# Mutating a minibinder against a bacterial HTH HARE-type domain-containing protein

The target was a bacterial HTH HARE-type domain-containing protein, possibly just one domain of it.

Target sequence: MENQQEIILKTLEILLEIQLSSVKKALGKDVSKSNIIRRKSVKRKSMIEYCVQILTGEQGPLHVDKLVNILEERFGRVTDRDPLSSALAKKAKQGLLVRRVSPAMFEILS

Starting binder sequence: HPFSEEEFTELGQRIIKEELRNPLELWETFGYLDDENFDLFERLAYELERVFPGQGVEQFDLDFEDDESLYNFFQFVLSQ

A model of the two together, with the target as the first chain:
Amino acid sequence: MENQQEIILKTLEILLEIQLSSVKKALGKDVSKSNIIRRKSVKRKSMIEYCVQILTGEQGPLHVDKLVNILEERFGRVTDRDPLSSALAKKAKQGLLVRRVSPAMFEILS
Amino acid sequence: HPFSEEEFTELGQRIIKEELRNPLELWETFGYLDDENFDLFERLAYELERVFPGQGVEQFDLDFEDDESLYNFFQFVLSQ
Repeated sequence: MENQQEIILKTLEILLEIQLSSVKKALGKDVSKSNIIRRKSVKRKSMIEYCVQILTGEQGPLHVDKLVNILEERFGRVTDRDPLSSALAKKAKQGLLVRRVSPAMFEILS
Repeated sequence: HPFSEEEFTELGQRIIKEELRNPLELWETFGYLDDENFDLFERLAYELERVFPGQGVEQFDLDFEDDESLYNFFQFVLSQ
């Protein structure tokens, strides 16, 4: 499990990555591409919804590392192991969607 | 002089709140939310919940199905 300092540094890294991406797009990108994504309501399946889909098709629990790999390889969605595991654990604690069988191991609820 | 873990955490939390305003202002002003940035924002939301535990974040499901739900979450974090 990551300590708090490590979580803070990773969060700052993501914040800087977002800002860098935005600036690069502004410097080198077509204005029409920016207008295309501006104010559009993006409806999409969340990382958690994809995890539910994956787990529903499984006979038994999967480690979150497998979920991360499947998310990227099958659905093109990129995330990190520890924050995804934390988000899934929150759902399991609420009694929603998934069950936490052991550390980092999740299965579909019911 | 070296920081204690508590001093580092408090400083980091403060810096994160200050820095969070920048990408949100870029989002509002220039509309830079595409598939690539959506994943980055969703990853950020998951990390923010871990940075600020017990700050009322539990009212949000972290089940972000649109840009509005992400934006509302980030505004909530900034308001804390």

All structures and mutation effects described here were inferred from computational predictions, not measured.

## Helix 2 and the target surface around D80

The first design combined E47H and R50I. Binder E47 had touched target T11 and P83 near the acidic E2 and D80, while R50 had formed a salt bridge with target E2 and touched I7, D82, P83 and S86. Predicted binding improved, and this design became the current lead. H47 lay against target K10, T11, I14, D80 and P83, and I50 retained target I7, P83 and S86. Relief of charge repulsion may have outweighed the lost salt bridge, though neither mutation was tested alone.

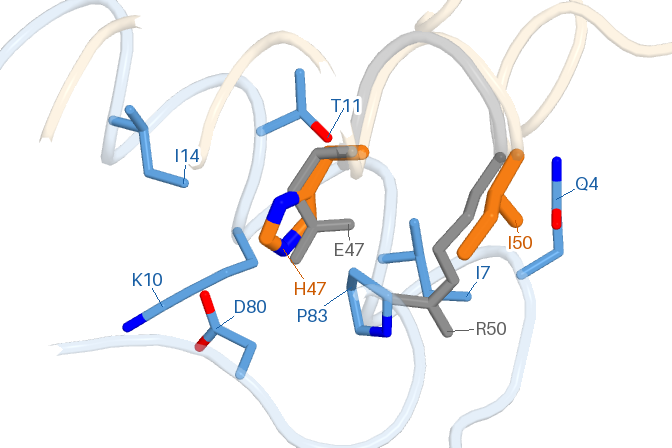
E47H and R50I near target I7, T11, D80 and P83, with old side chains in gray, new ones in orange and target residues in blue. In every panel, a dashed line is a polar contact in that particular model; the discussion ignores those that don't recur across predictions.

Next came F38W and R43H. Binder F38 had rested on target R44, and R43 had paired with target D80 while touching I14, V78 and T79. The design scored below the current lead. W38 kept its contact, but H43 lost target V78 and offered D80 only a hydrogen bond, probably a poor substitute for a charge pair.

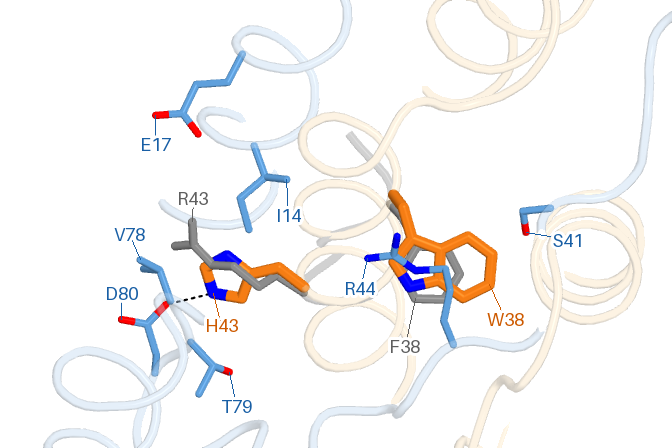
R43H and F38W beside target I14, R44, T79 and D80.

R43Y changed the same partner of target D80 on its own. Predicted binding was far weaker, and the binder could not be placed reliably. Both replacements were consistent with this site preferring a long, positively charged side chain to a ring.

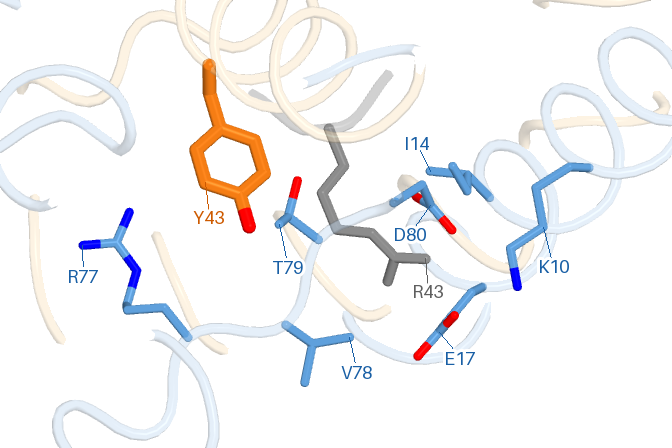
R43Y overlaid on the earlier pose, near target I14, V78, T79 and D80.

## Helix 1 and other contacts across the interface

I16Y altered a binder residue nestled among target I8, T11, L12 and L15. It was predicted to weaken binding greatly, leaving no dependable model of the complex. This largely hydrophobic patch probably lacked room for tyrosine's ring and polar hydroxyl.

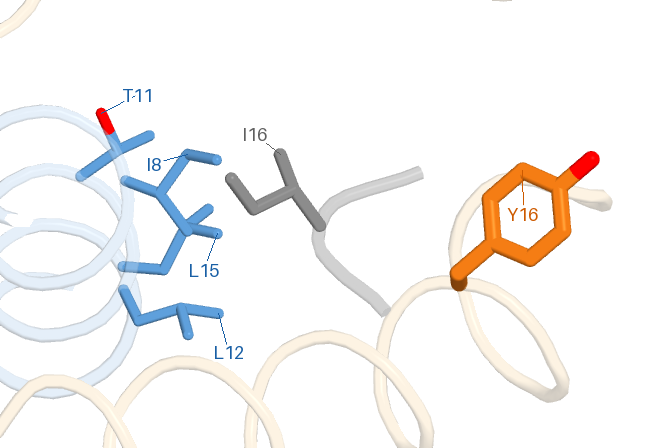
I16Y superimposed on the earlier pose, among target I8, T11, L12 and L15.

F30W was paired with E42M. Binder F30 had touched target A26, while E42, in helix 2, had contacted target S46 and M47, accepted a hydrogen bond from the M47 backbone and paired with R77. Predicted binding was reduced. W30 still met target A26, but M42 found no stable partner. Losing glutamate's polar interactions was the likelier cause, despite new contacts elsewhere with target I36 and K91.

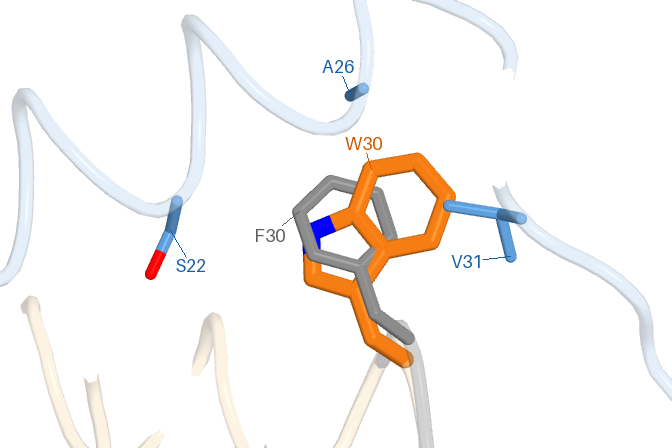
F30W beside target S22, A26 and V31.

Another design carried F8Y and D34Y. Binder F8 had lain against target Q5, I8 and L9, and loop residue D34 had formed a salt bridge with target K25. The pair was predicted to be strongly deleterious, and the binding geometry became uncertain. The lost charge was a plausible cause, although this design could not separate the mutations.

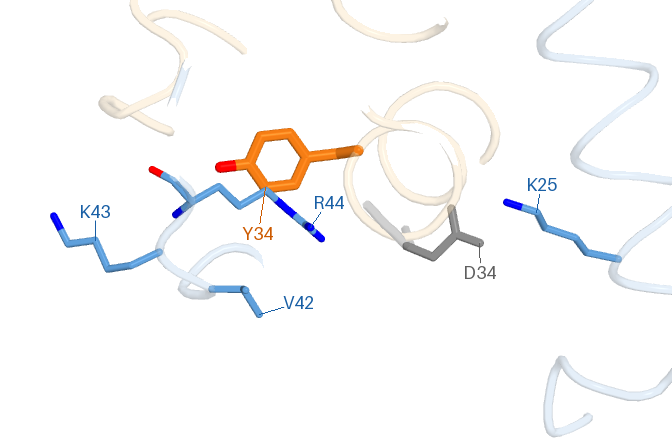
D34Y placed on the earlier pose, near target K25, V42, K43 and R44.

F8Y then appeared with D67E, at a helix 3 position that had paired with target R44. Predicted binding was stronger, so both entered the current lead. Y8 kept only target Q5 and E67 merely grazed target R38, but binder I15 gained target L12 and binder D39 took up a salt bridge with target R44. The benefit may have come from these indirect adjustments. The result also pointed to D34Y as the previous design's liability.

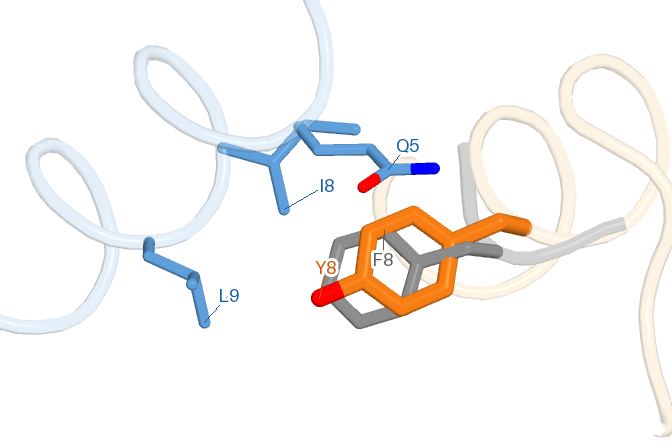
F8Y alongside target Q5, I8 and L9.

G12E and I50E introduced acids where binder G12 had skimmed target I8 and binder I50 had covered target I7, P83 and S86. The design scored far below the current lead and yielded no trustworthy arrangement. Burying a charge against nonpolar groups is costly, and glutamate needs much more space than glycine, so either mutation could have been responsible.

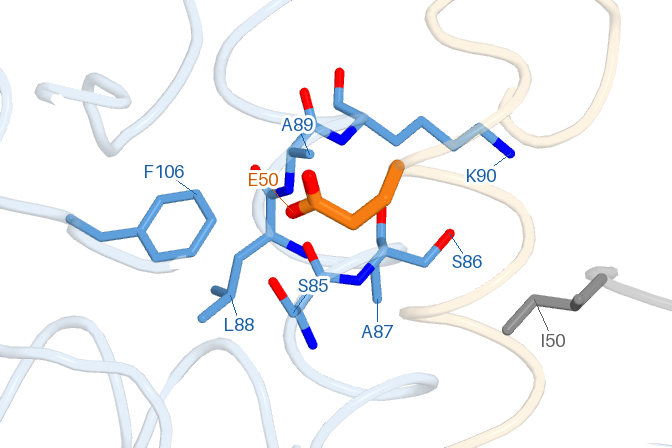
I50E overlaid on the earlier pose, with target S86, A87 and K90.

## The binder's acidic side chains and their neighbors

D39N and F41Q changed binder residues that had, respectively, paired with target R44 and R77 and leaned on target I18. Predicted binding fell sharply, with no well-defined complex. The amides removed both a negative charge and an aromatic surface, and either loss might have undermined helix 2's hold.

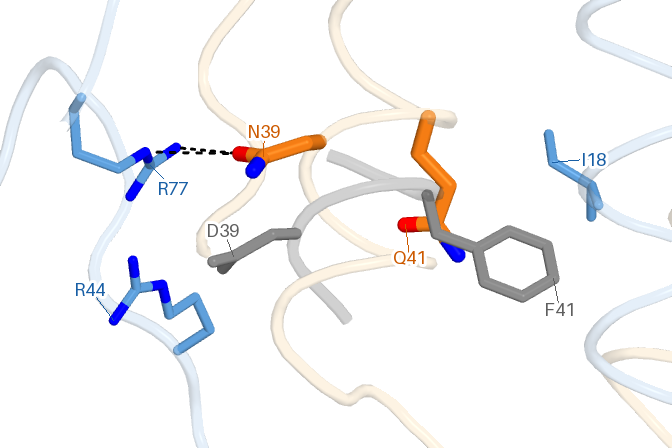
D39N and F41Q with target I18, R44 and R77.

D34N came with E67V. Binder D34 had been paired with target K25, whereas E67 had only brushed target R38. Together they were predicted to weaken binding. V67 picked up target R39, but N34 hardly reached target K25. Since asparagine resembles aspartate in size, the missing charge was the likely problem.

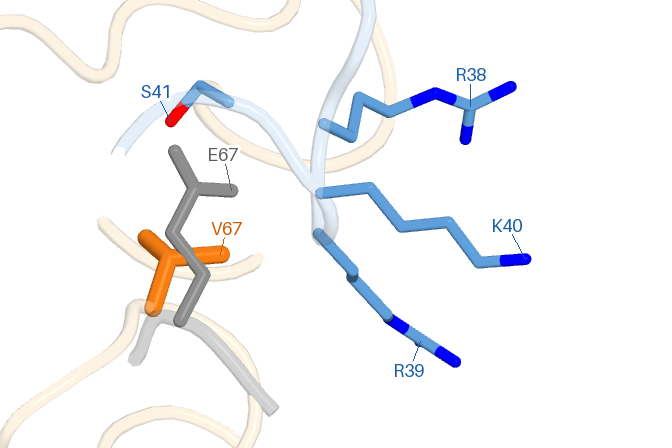
E67V near target R38, R39, K40 and S41.

D34Q and F38Y revisited the binder's contacts with target K25 and R44, respectively. Predicted binding was greatly reduced, and no placement was credible enough to read contacts from. Every design that removed the charge at binder position 34 had lost ground, suggesting that its salt bridge mattered, although each carried a second mutation.

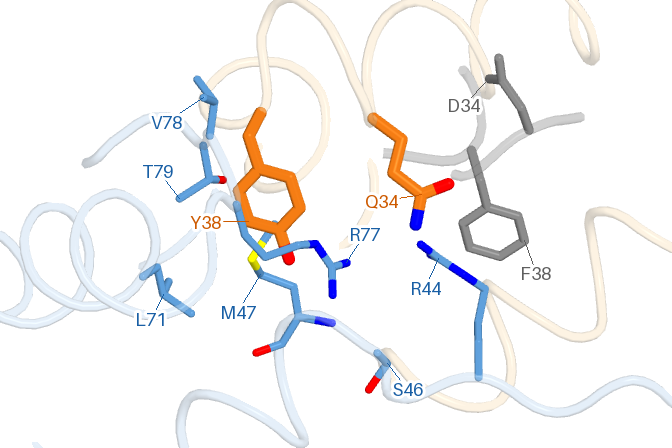
F38Y and D34Q set onto the earlier pose, with target R44, M47 and R77.

E19D shortened a helix 1 side chain that had rested against target L12. This conservative mutation was predicted to be highly deleterious, leaving the binder's position unresolved. The charge was preserved, so reach may have mattered, as may aspartate's lower tendency to form helices.

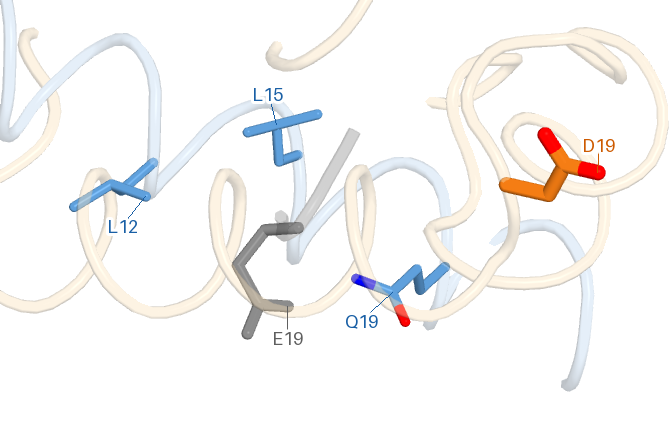
E19D superimposed on the earlier pose, beside target L12, L15 and Q19.

## Helix 2 and the loop that follows it

F64Y added a hydroxyl to a loop residue in marginal contact with target S46. It scored below the current lead. Y64 reached target I48 and some contacts formed elsewhere, but binder E49, D61 and L62 lost interactions with target K90, K91 and A87, respectively. Accommodating tyrosine may have drawn the loop away from that target helix.

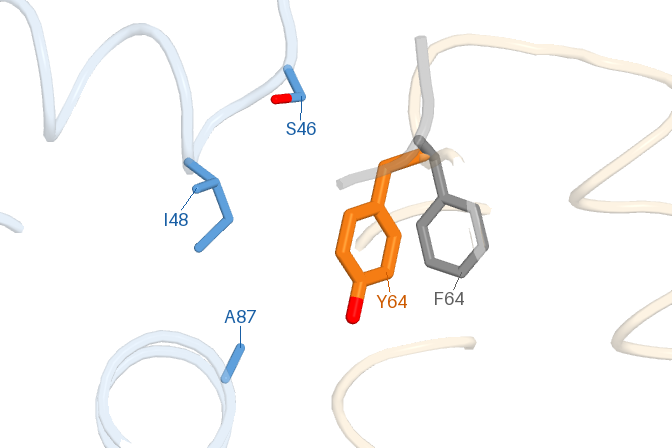
F64Y near target S46, I48 and A87.

V51N replaced a helix 2 valine that had lightly touched target I7 and T11. Predicted binding was much weaker. N51 settled against target I7 and binder H47 gained hydrogen bonds, yet binder I16 lost target I8 and L12, and binder N22 lost its packing against target Q19. A polar residue here seemed to disturb the seating of helix 1.

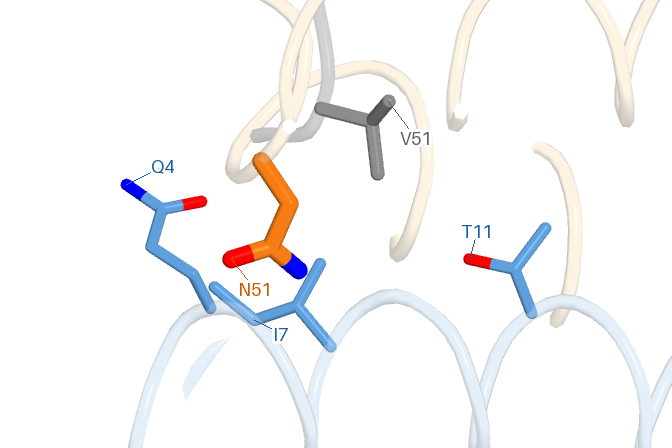
V51N beside target Q4, I7 and T11.

Y46L put a smaller side chain where the binder's tyrosine had spanned target M47, P83, L84 and A87. It was predicted to strengthen binding and joined the current lead. L46 touched only target M47, so the contacts did not explain the gain. Leucine's greater preference for helices was one possible reason.

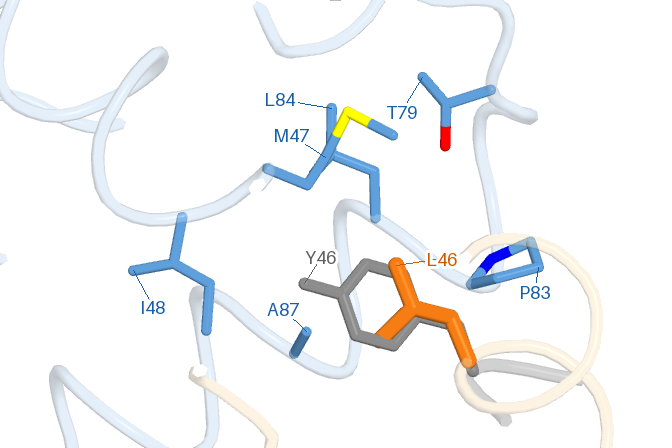
Y46L among target M47, P83, L84 and A87.

E19Q was combined with E65D. Binder E19 had touched target L12, while E65 had paired with target K43 and made a backbone-to-backbone hydrogen bond with target R44. Predicted binding was essentially unchanged, and the current lead stayed. D65 preserved both interactions, and Q19 just reached target L15 and Q19. Set beside E19D, this suggested that length mattered more than charge at binder position 19.

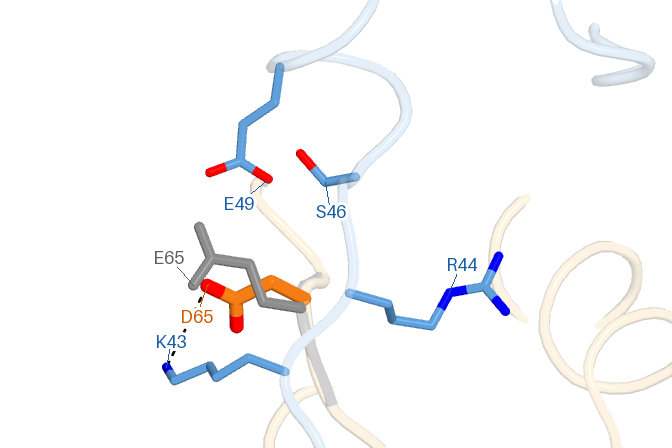
E65D with target K43, R44, S46 and E49.

N37L and L62P followed. Binder N37 had hydrogen-bonded to target S21, S22 and K25, and L62 had contacted target A87. The pair was predicted to be beneficial and was carried into the current lead. L37 lay against target S21 and K25, P62 met target A87, K90 and K91, and binder D63 gained target I48. Proline may have steadied the loop while leucine's packing offset the lost hydrogen bonds, but their contributions were not separated.

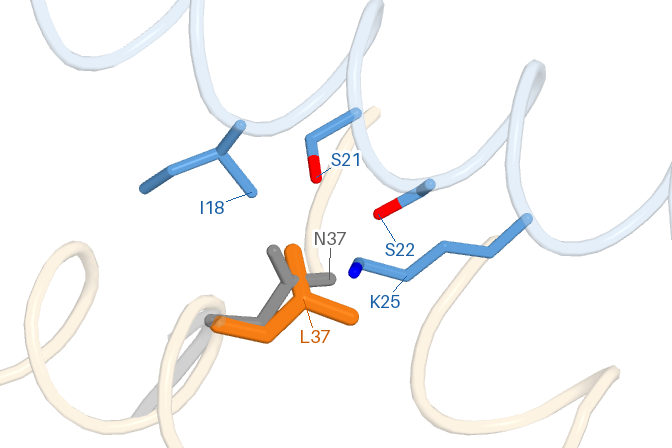
N37L beside target I18, S21, S22 and K25.

L48E and V51A changed binder residues with only glancing contacts, L48 with target T11 and V51 with target Q4, I7 and T11. Predicted binding was sharply reduced. Those light contacts persisted, but binder N22 and L26 no longer packed against target Q19, and binder D35 lost its salt bridge to target R44. As with V51N, the losses appeared at a distance, hinting that these hydrophobic residues helped position the binder's helices.

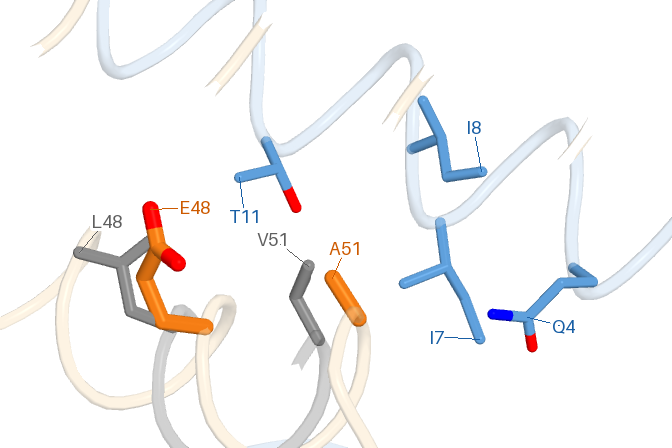
V51A and L48E near target Q4, I7, I8 and T11.

## The interface as a whole

The best design was the one that added N37L and L62P to the earlier E47H, R50I, F8Y, D67E and Y46L. Its predicted binding was far stronger than the starting binder's, and its interface was modelled with confidence.

Final binder sequence: HPFSEEEYTELGQRIIKEELRNPLELWETFGYLDDELFDLFERLALHLEIVFPGQGVEQFDPDFEDEESLYNFFQFVLSQ

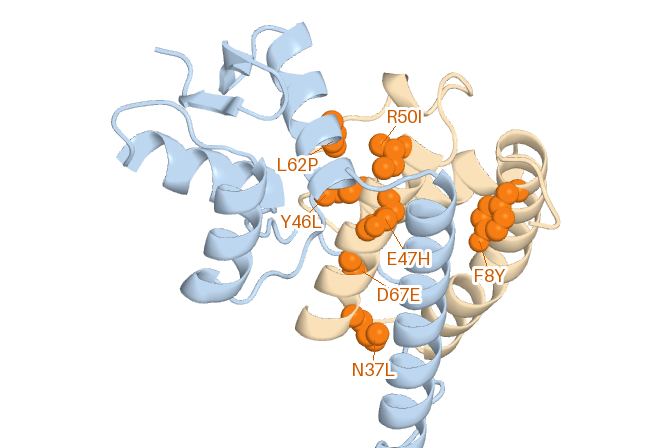
The whole final complex, with the target in pale blue, the binder in pale orange and side chains that differ from the start as orange spheres.

The predictions favored a hydrophobic center, with binder I16, L40, F41 and L44 covering the target helix from I8 to I18. Around it, they favored complementary charges: acids at binder positions 34, 39 and 42 facing target K25, R44 and R77, and arginine at 43 facing target D80. Leucine was preferred to tyrosine at binder position 46. Binder H47 with I50, Y8 with E67, and L37 with P62 were each supported only as pairs.

The predictions disfavored a bulky ring at binder position 16 or 43, a shorter side chain at 19 and tyrosine at 64. Mostly on the evidence of paired mutations, they also argued against neutralizing the acids at 34, 39 and 42, or placing acids at 12, 48 and 50. Valine remained preferred at binder position 51, even though it made little direct contact with the target.